Designing a helical minibinder against an Alicyclobacillus DUF4258 protein

This site mixes greasy side chains with histidines and charged residues, spread over helices, strands and loops. A binder has to shield the nonpolar surface from water without stranding polar groups that would otherwise be solvated. The target is a DUF4258 domain-containing protein from Alicyclobacillus, possibly just one domain of it, and the binder has 87 residues in four helices.

Target sequence: METSGGNGNAYQKHWPLLKSVLQMHLEHNLVKFTDHAKGRMVERGIPEAVVKLAIRNGEPVEMHSPYTYPYGENPFQNRDPVFTIVGRPEKGKPSLAIALAISNVRGEARFSVVTVLTDLRHSRHNQHNQ

Starting binder: MSRNLTEDERERLREVREEIKRFFKEEDEETLKKVLEMLMVLAFAIEDEELTDEIIEAVQVAKEHGISEEAKRKIKKVERMIREIEQ

The predicted pose of the binder on its target:
């Protein structure tokens, strides 16, 4: 799988650490949602709880360095690195692709969901990761 | 990577250096935690594989051993690499 526009291959050895940190943040209810992500979730009938389950069960598949994320409301304008997790909220349910920005605010890491995708034909990962 | 850092990259590097300096002054768990979280974000924001490798090792050692001489050595090595990148 080639991930043009993203830098997922350069960070593959970091995935176990990233995943463990993210799951710890989920357990402590520290993952936030942007207004844009919430709006898209409401339009598509996707509760936050379902997104969080998909994140918990999923795998990071792609990462974009600052200002390179090409999707969502503000393409190429996200200062924070953005990574994509693909996961199923439950067995037998469709996968979600969830973009999360990682930032640091006064020395504390923060994860923010910036978009949620249900149409995985736009993701180069949907046929090979699920 | 060339030495042509963006202003954002320079700011990220400076902020991490400043927090590392605070850690070596205070040597407490709070500043250690802040340094480690800032280093994790830096590894994804700066596209420098050697720096990223050292950040990961420093974070693993510090999480396992806390404020120890080994963790301090690893964090200091990362600080030196950051200064070299900024030059």
């Amino acid at each position: 799988m080639e991930t043009s526009g993203g830098n997922g291959n350069a960070y593959q050895k970091h995935w176990p650490l990233l995943k463990s940190v993210l799951q710890m943040h989920l357990e402590h209810n520290l993952v936030k949602f942007t207004d844009h992500a919430k709006g898209r979730m409401v339009e598509r009938g996707i509760p936050e709880a379902v997104v969080k389950l998909a994140i918990r069960n999923g795998e990071p598949v792609e990462m974009h360095s600052p200002y390179t994320y090409p999707y969502g409301e503000n393409p190429f304008q996200n200062r924070d690195p953005v990574f994509t997790i693909v996961g199923r909220p439950e067995k037998g349910k469709p996968s979600l692709a969830i973009a999360l920005a990682i930032s640091n605010v006064r020395g504390e890491a923060r994860f923010s969901v910036v978009t949620v995708l249900t149409d995985l034909r736009h993701s180069r990962h949907n046929q090979h990761n699920q | 990577m060339s030495r042509n850092l963006t202003e954002d990259e320079r700011e990220r590097l400076r902020e991490v250096r400043e927090e590392i300096k605070r850690f070596f002054k205070e040597e407490d768990e709070e500043t250690l935690k802040k340094v480690l979280e800032m280093l994790m974000v830096l590894a994804f924001a700066i596209e420098d594989e050697e720096l990223t490798d050292e950040i990961i090792e420093a974070v693993q050692v510090a999480k396992e051993h806390g404020i120890s001489e080994e963790a301090k050595r690893k964090i200091k090595k990362v600080e030196r690499m950051i200064r070299e990148i900024e030059q």

Every structure and outcome here comes from computational prediction, and none has been measured. Each step mutates the working design, meaning the best binder so far, and is compared with it.

Step 1. Changing M to F at position 38 and D to E at position 53 is expected to weaken the complex. On binder helix 2, F38 lies against the target's N104 and G107 just as methionine did. On helix 3, E53 keeps aspartate's salt bridge to target K13. The partners are the same, so the contacts don't explain the loss, and we keep neither mutation.

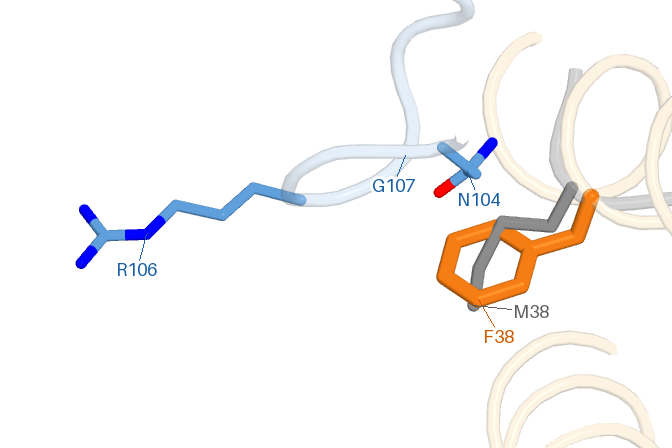
M to F at position 38 near target N104, R106 and G107, with the old side chain gray, the new one orange and target residues blue. Each close-up shows one of several predicted models, with close polar atoms joined by dashes; the text goes by what most predictions agree on, which may be fewer bonds.

Step 2. Applied to the working design, E to Q at position 37 and I to E at position 46 are predicted to disfavor binding. The binder's E37, on helix 2, lay against target E108 and A109 and hydrogen-bonded to the A109 backbone, while I46, in the following loop, grazed target Y11. The mutant cannot be placed with confidence, so its contacts are unknown. We drop both changes.

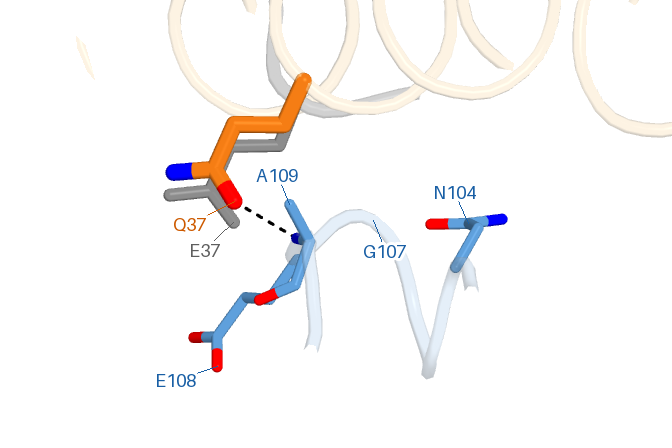
E to Q at position 37, with target N104, G107, E108 and A109.

Step 3. A to S at position 43 and F to L at position 44, both on binder helix 2, are expected to raise affinity. Alanine only brushed target Y11, whereas S43 hydrogen-bonds to target H14 through both side chain and backbone. Leucine gives up phenylalanine's contacts with target Y11 and L18, keeps H14, M63 and P81, and adds F83, while the binder's M40 now reaches L18. A polar partner for the histidine and a smaller hydrophobe beside it may both help. The pair joins the working design.

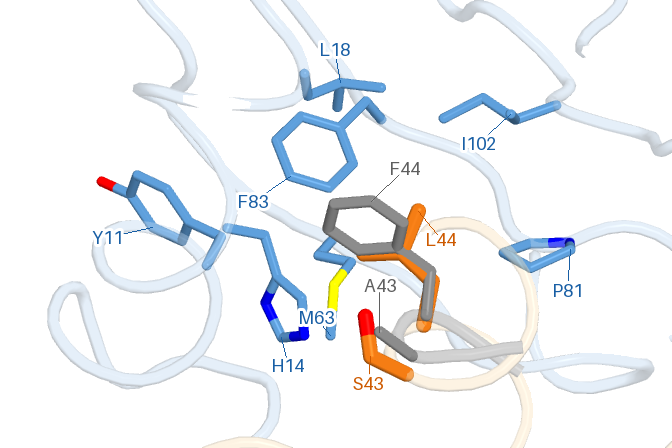
F to L at position 44 and A to S at position 43, with target Y11, H14, L18, M63, P81 and F83.

Step 4. M to K at position 38 with Q to M at position 60 is expected to weaken the complex. The binder's K38 keeps methionine's contacts with target N104 and G107 and adds a hydrogen bond to N104. Position 60, on helix 3, hardly reaches target L17 either way. The new bond may not repay the cost of bringing a charge into the interface, and we keep neither change.

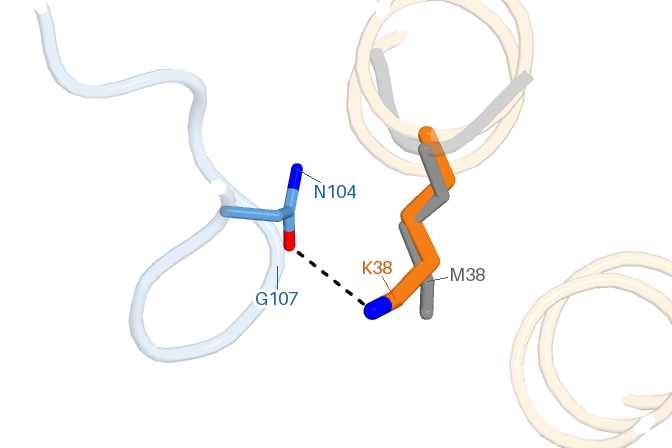
M to K at position 38, with target N104 and G107.

Step 5. In the working design, A to I at position 45 and K to R at position 63 are predicted to disfavor binding. At the end of binder helix 2, I45 adds target P81 to alanine's contact with P66. On helix 3, R63 keeps lysine's hydrogen bond to target S20. Packing is lost elsewhere, against target Y67, S65 and L17, so the extra bulk may unsettle the fit. Both are discarded.

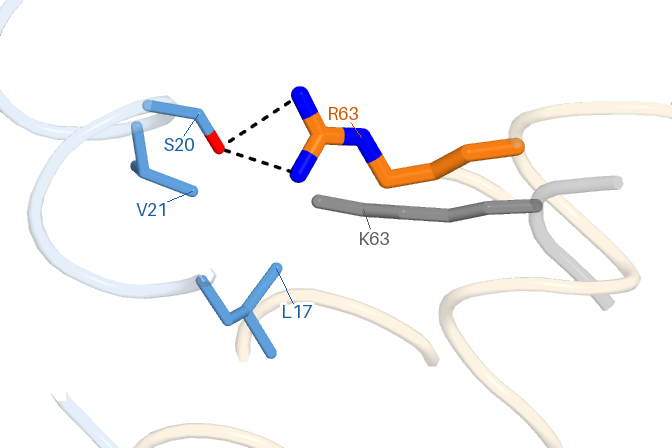
K to R at position 63, with target L17, S20 and V21.

Step 6. L to V at position 44 and E to W at position 47 in the binder are expected to lower affinity. Valine touches the same target residues as leucine (H14, M63, P81 and F83), but is shorter and less comfortable in a helix. In the loop, tryptophan trades glutamate's hydrogen bond to target S65 for packing against A10, M63 and S65. Either could be the cost, and neither stays.

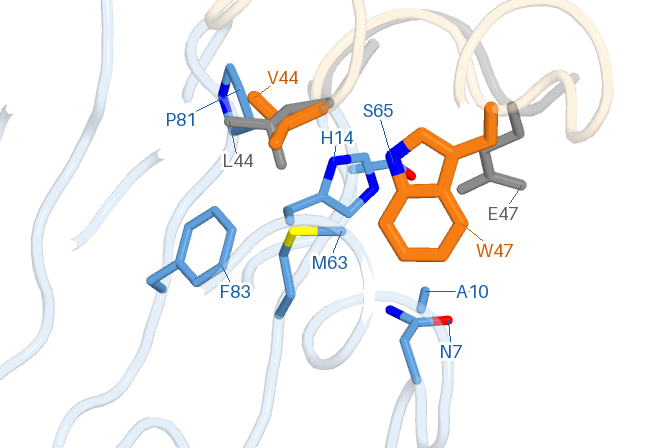
L to V at position 44 and E to W at position 47, with target A10, H14, M63, S65, P81 and F83.

Step 7. V to H at position 61 and E to L at position 86 are expected to leave the complex about as stable as before. These positions, on binder helices 3 and 4, make no consistent contact with the target before or after, which probably explains the indifference. The working design is unchanged.

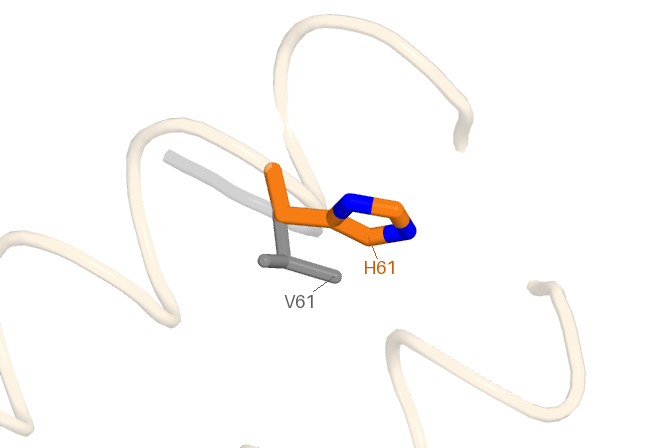
V to H at position 61, with no target residue near enough to draw.

Step 8. Applied to the working design, E to K at position 49 and V to A at position 59 are predicted to be roughly binding-neutral. Both sit on binder helix 3. A salt bridge to target K13 becomes a close approach of like charges, while A59 still touches target L17 as valine did. The E49 bridge seems dispensable in this pose, perhaps because the binder's D53 also pairs with K13. Neither mutation is adopted.

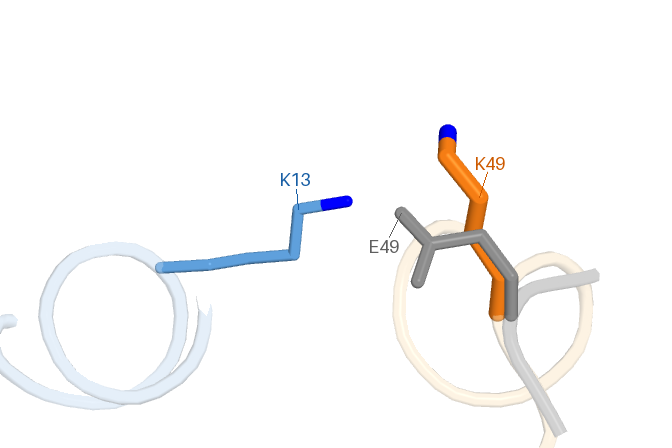
E to K at position 49, with target K13.

Step 9. D to W at position 8 and L to I at position 44 in the binder are expected to lower affinity sharply. D8, on helix 1, lay against target Y67 and formed a salt bridge with R79, which tryptophan cannot do. Isoleucine, like valine in step 6, branches next to the backbone and may fit poorly against target H14 and F83. With no reliable pose for the mutant, these remain guesses. We drop both.

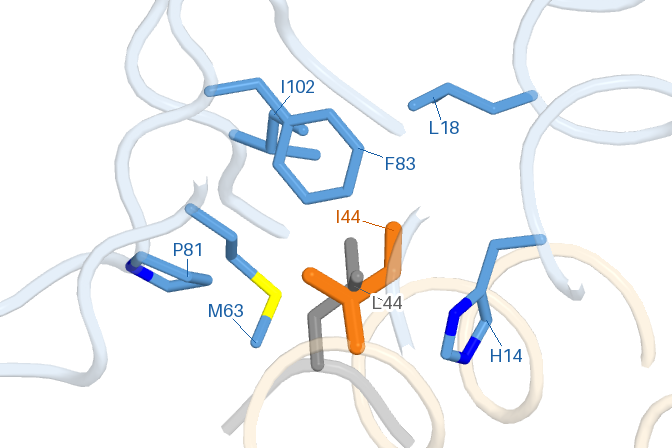
L to I at position 44, with target H14, M63, P81 and F83.

Step 10. K to L at position 33 and K to G at position 34, on binder helix 2, are expected to strengthen the complex greatly. K33 only grazed target G107, but the binder now shifts, and L33 settles against target M24, H25, H28 and L30, with a backbone hydrogen bond to H25. K34 used to lie on G107, while G34 just brushes target R110. Binder helix 1 loses its D8 packing but gains salt bridges from R12, E15 and E19 to target D80, R79 and R110, respectively. Leucine plausibly anchors the new pose while glycine makes room for it. Both enter the working design.

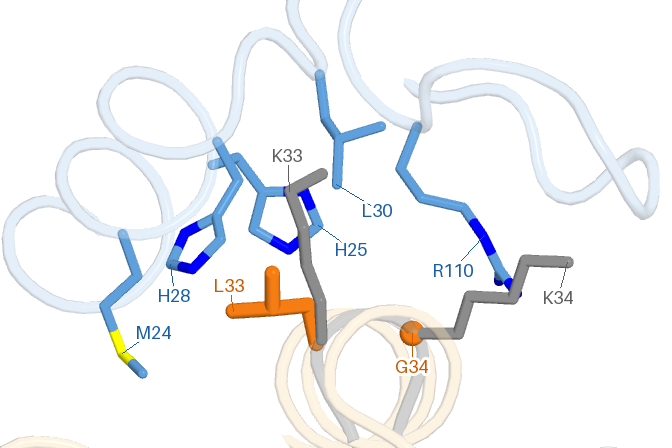
K to L at position 33 and K to G at position 34, with target M24, H25, H28, L30 and R110 and the old binder overlaid on the new pose.

Step 11. In this working design, G to K at position 34 and T to S at position 52 are predicted to disfavor binding strongly. The binder's K34 returns to target G107, the pose shifts, and the bridges from E15 and E19 disappear. On helix 3, serine loosens threonine's packing against target K13. L33 is still present, so it apparently cannot hold the pose regardless of other changes. We keep G34 and T52.

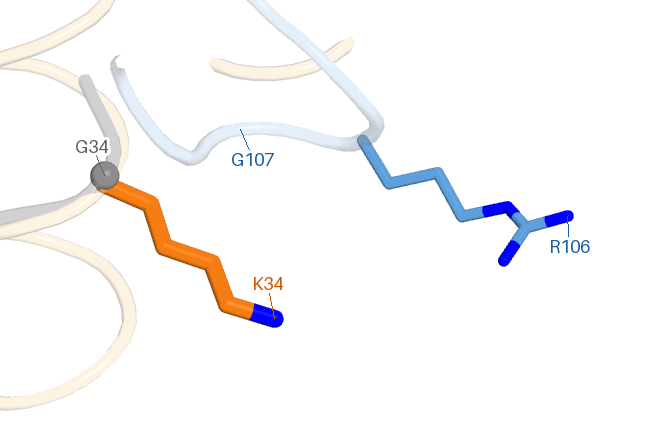
G to K at position 34, with target R106 and G107 and the old binder overlaid on the new pose.

Step 12. L to K at position 33 and Q to M at position 60 in the binder are expected to lower affinity sharply. Lysine abandons leucine's patch around target M24 and H25 and only skims G107. The pose shifts, and all three helix 1 bridges gained in step 10 are lost despite G34. Position 60 goes from no lasting contact to brushing target L17, so the missing leucine is the likelier cause. Neither change stays.

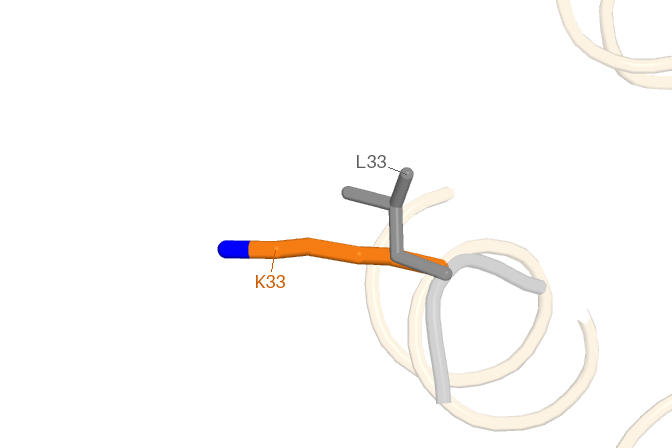
L to K at position 33, with the old binder overlaid on the new pose and no target residue near enough to draw.

Step 13. V to S at position 16 and M to K at position 38 are expected to weaken the complex. Position 16, on binder helix 1, stays clear of the target, and position 38 only grazes target N104 and R110 either way. The contacts say little, though lysine near R110 could be repelled, and serine could loosen the binder's own fold. Both are discarded.

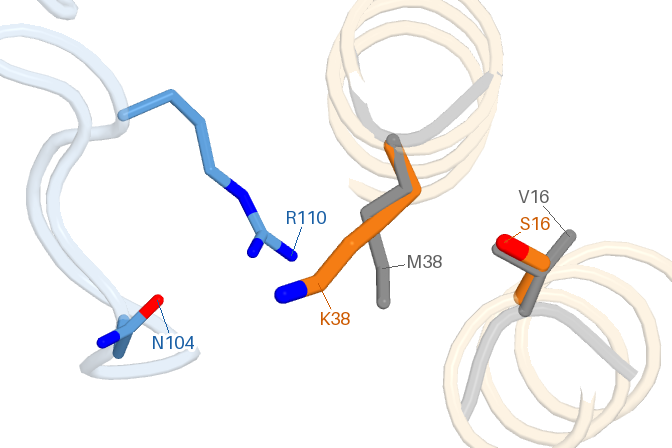
M to K at position 38 and V to S at position 16, with target N104 and R110.

Step 14. Applied to the working design, G to K at position 34 and M to K at position 38 are predicted to disfavor binding strongly. K34 again lies on target G107, and K38 brushes N104 and G107 where methionine brushed N104 and R110. The binder's E19 loses its bridge to target R110, and its R22 leaves target R106. Together with step 11, this suggests that lysine at 34 crowds that target loop, although it is never tested alone. We keep neither.

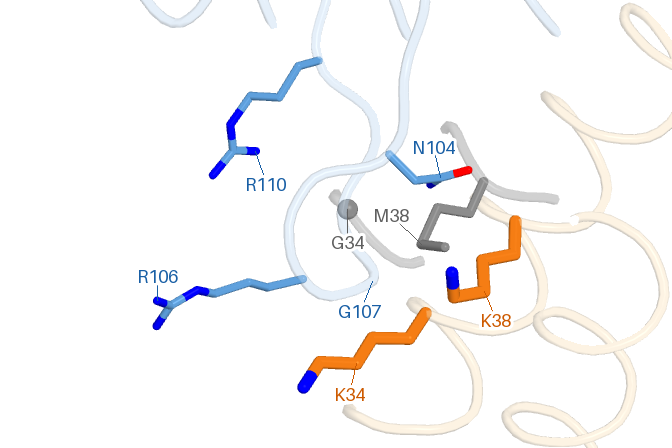
M to K at position 38 and G to K at position 34, with target N104, R106, G107 and R110.

Step 15. M to K at position 38 and Q to M at position 60 in the binder are expected to lower affinity sharply. This pair cost less in step 4, before the pose changed. Neither original residue now makes more than glancing contact, and the mutant's placement is too uncertain to show what happens. Both are dropped.

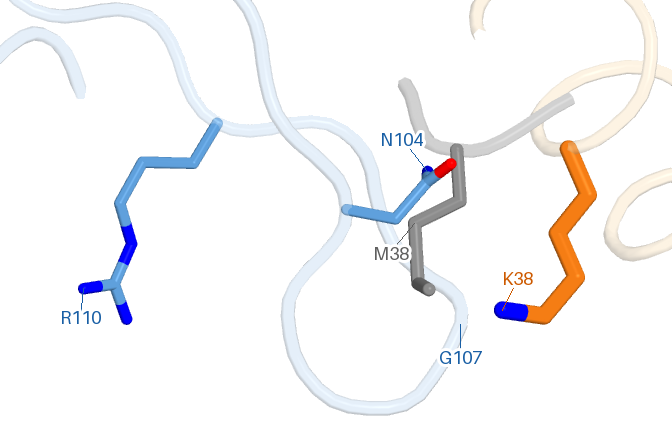
M to K at position 38, with target N104, G107 and R110.

Step 16. E to Y at position 11 and E to I at position 15, on binder helix 1, are expected to weaken the complex greatly. Tyrosine rests against target R79, which the glutamate only grazed, but isoleucine loses E15's salt bridge to that arginine and finds no other partner. Aromatic packing seems a poor substitute for two nearby negative charges. Both glutamates stay.

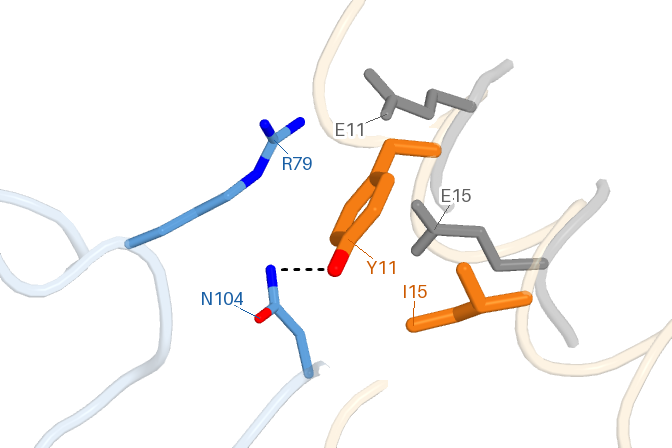
E to Y at position 11 and E to I at position 15, with target R79 and N104.

Step 17. In the working design, R to N at position 12 and E to K at position 29 are predicted to disfavor binding strongly. The binder's R12 bridged to target D80 and hydrogen-bonded to the R79 backbone, whereas the shorter, neutral asparagine bonds to target N104. On helix 2, K29 loses glutamate's hydrogen bond and packing with target H28. The pose shifts and the E15 and E19 bridges go too, suggesting that these polar contacts support one another. We discard both changes.

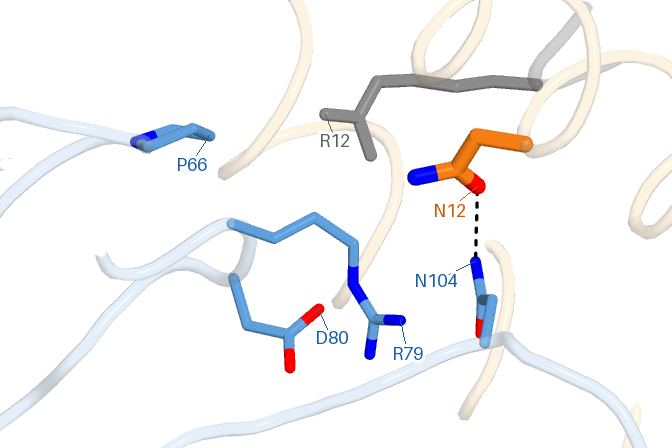
R to N at position 12, with target P66, R79, D80 and N104.

Step 18. E to K at position 19 and V to A at position 59 in the binder are expected to lower affinity sharply. On helix 1, K19 gives up the salt bridge to target R110 and merely brushes G107. On helix 3, A59 keeps target L17 but loses V21. The same alanine was tolerated in step 8, which points toward the charge reversal, but that was in a different pose. Neither is kept.

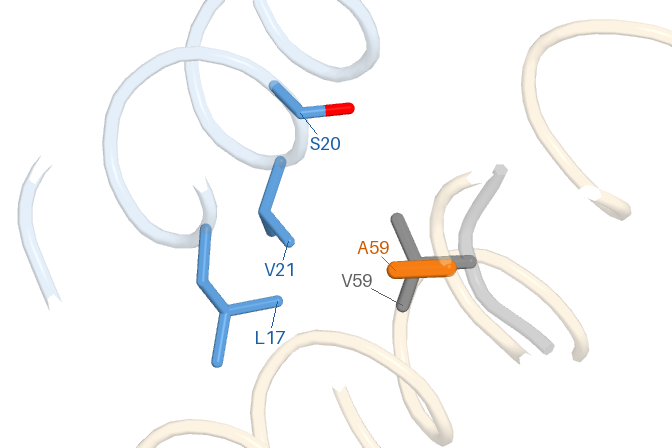
V to A at position 59, with target L17, S20 and V21.

The best design is the one from step 10, carrying L33, G34, S43 and L44. It is predicted to bind far better than the starting binder, and its interface is modelled with confidence.

Final binder: MSRNLTEDERERLREVREEIKRFFKEEDEETLLGVLEMLMVLSLAIEDEELTDEIIEAVQVAKEHGISEEAKRKIKKVERMIREIEQ

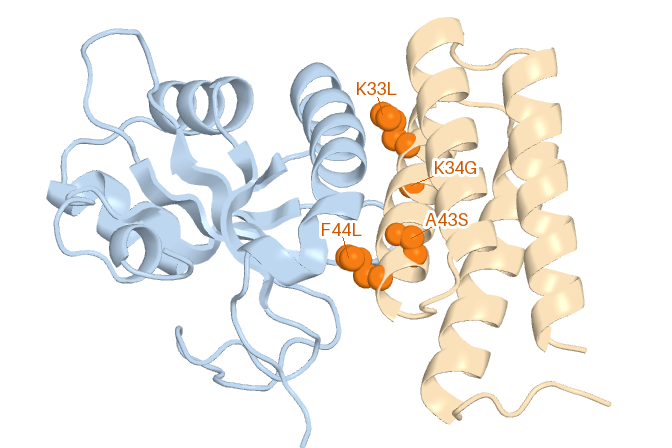
The whole final complex, with the target pale blue, the binder pale orange and side chains that differ from the start as orange spheres.

For this target, the predictions favor a nonpolar face on binder helix 2. Leucine at 33 fits against target M24, H25, H28 and L30, with glycine beside it at 34. M40 covers target L17, L18, F83 and F111, and leucine at 44 meets Y11, H14 and F83, next to a serine at 43 whose backbone bonds to H14. From helix 3, the binder's I55, I56 and V59 extend the cover over target L17 and V21.

Around that core, the predictions favor complementary polar groups on the binder: arginine at 12 for target D80, glutamate at 15 for R79, glutamates at 19 and 37 for R110, and glutamate at 29 for H28. They argue against lysine at binder positions 19, 29, 33, 34 and 38, and against valine or isoleucine at 44. Since mutations always came in pairs, these preferences are inferences, best supported where the same pattern recurs, as it does for lysine at 34 and 38.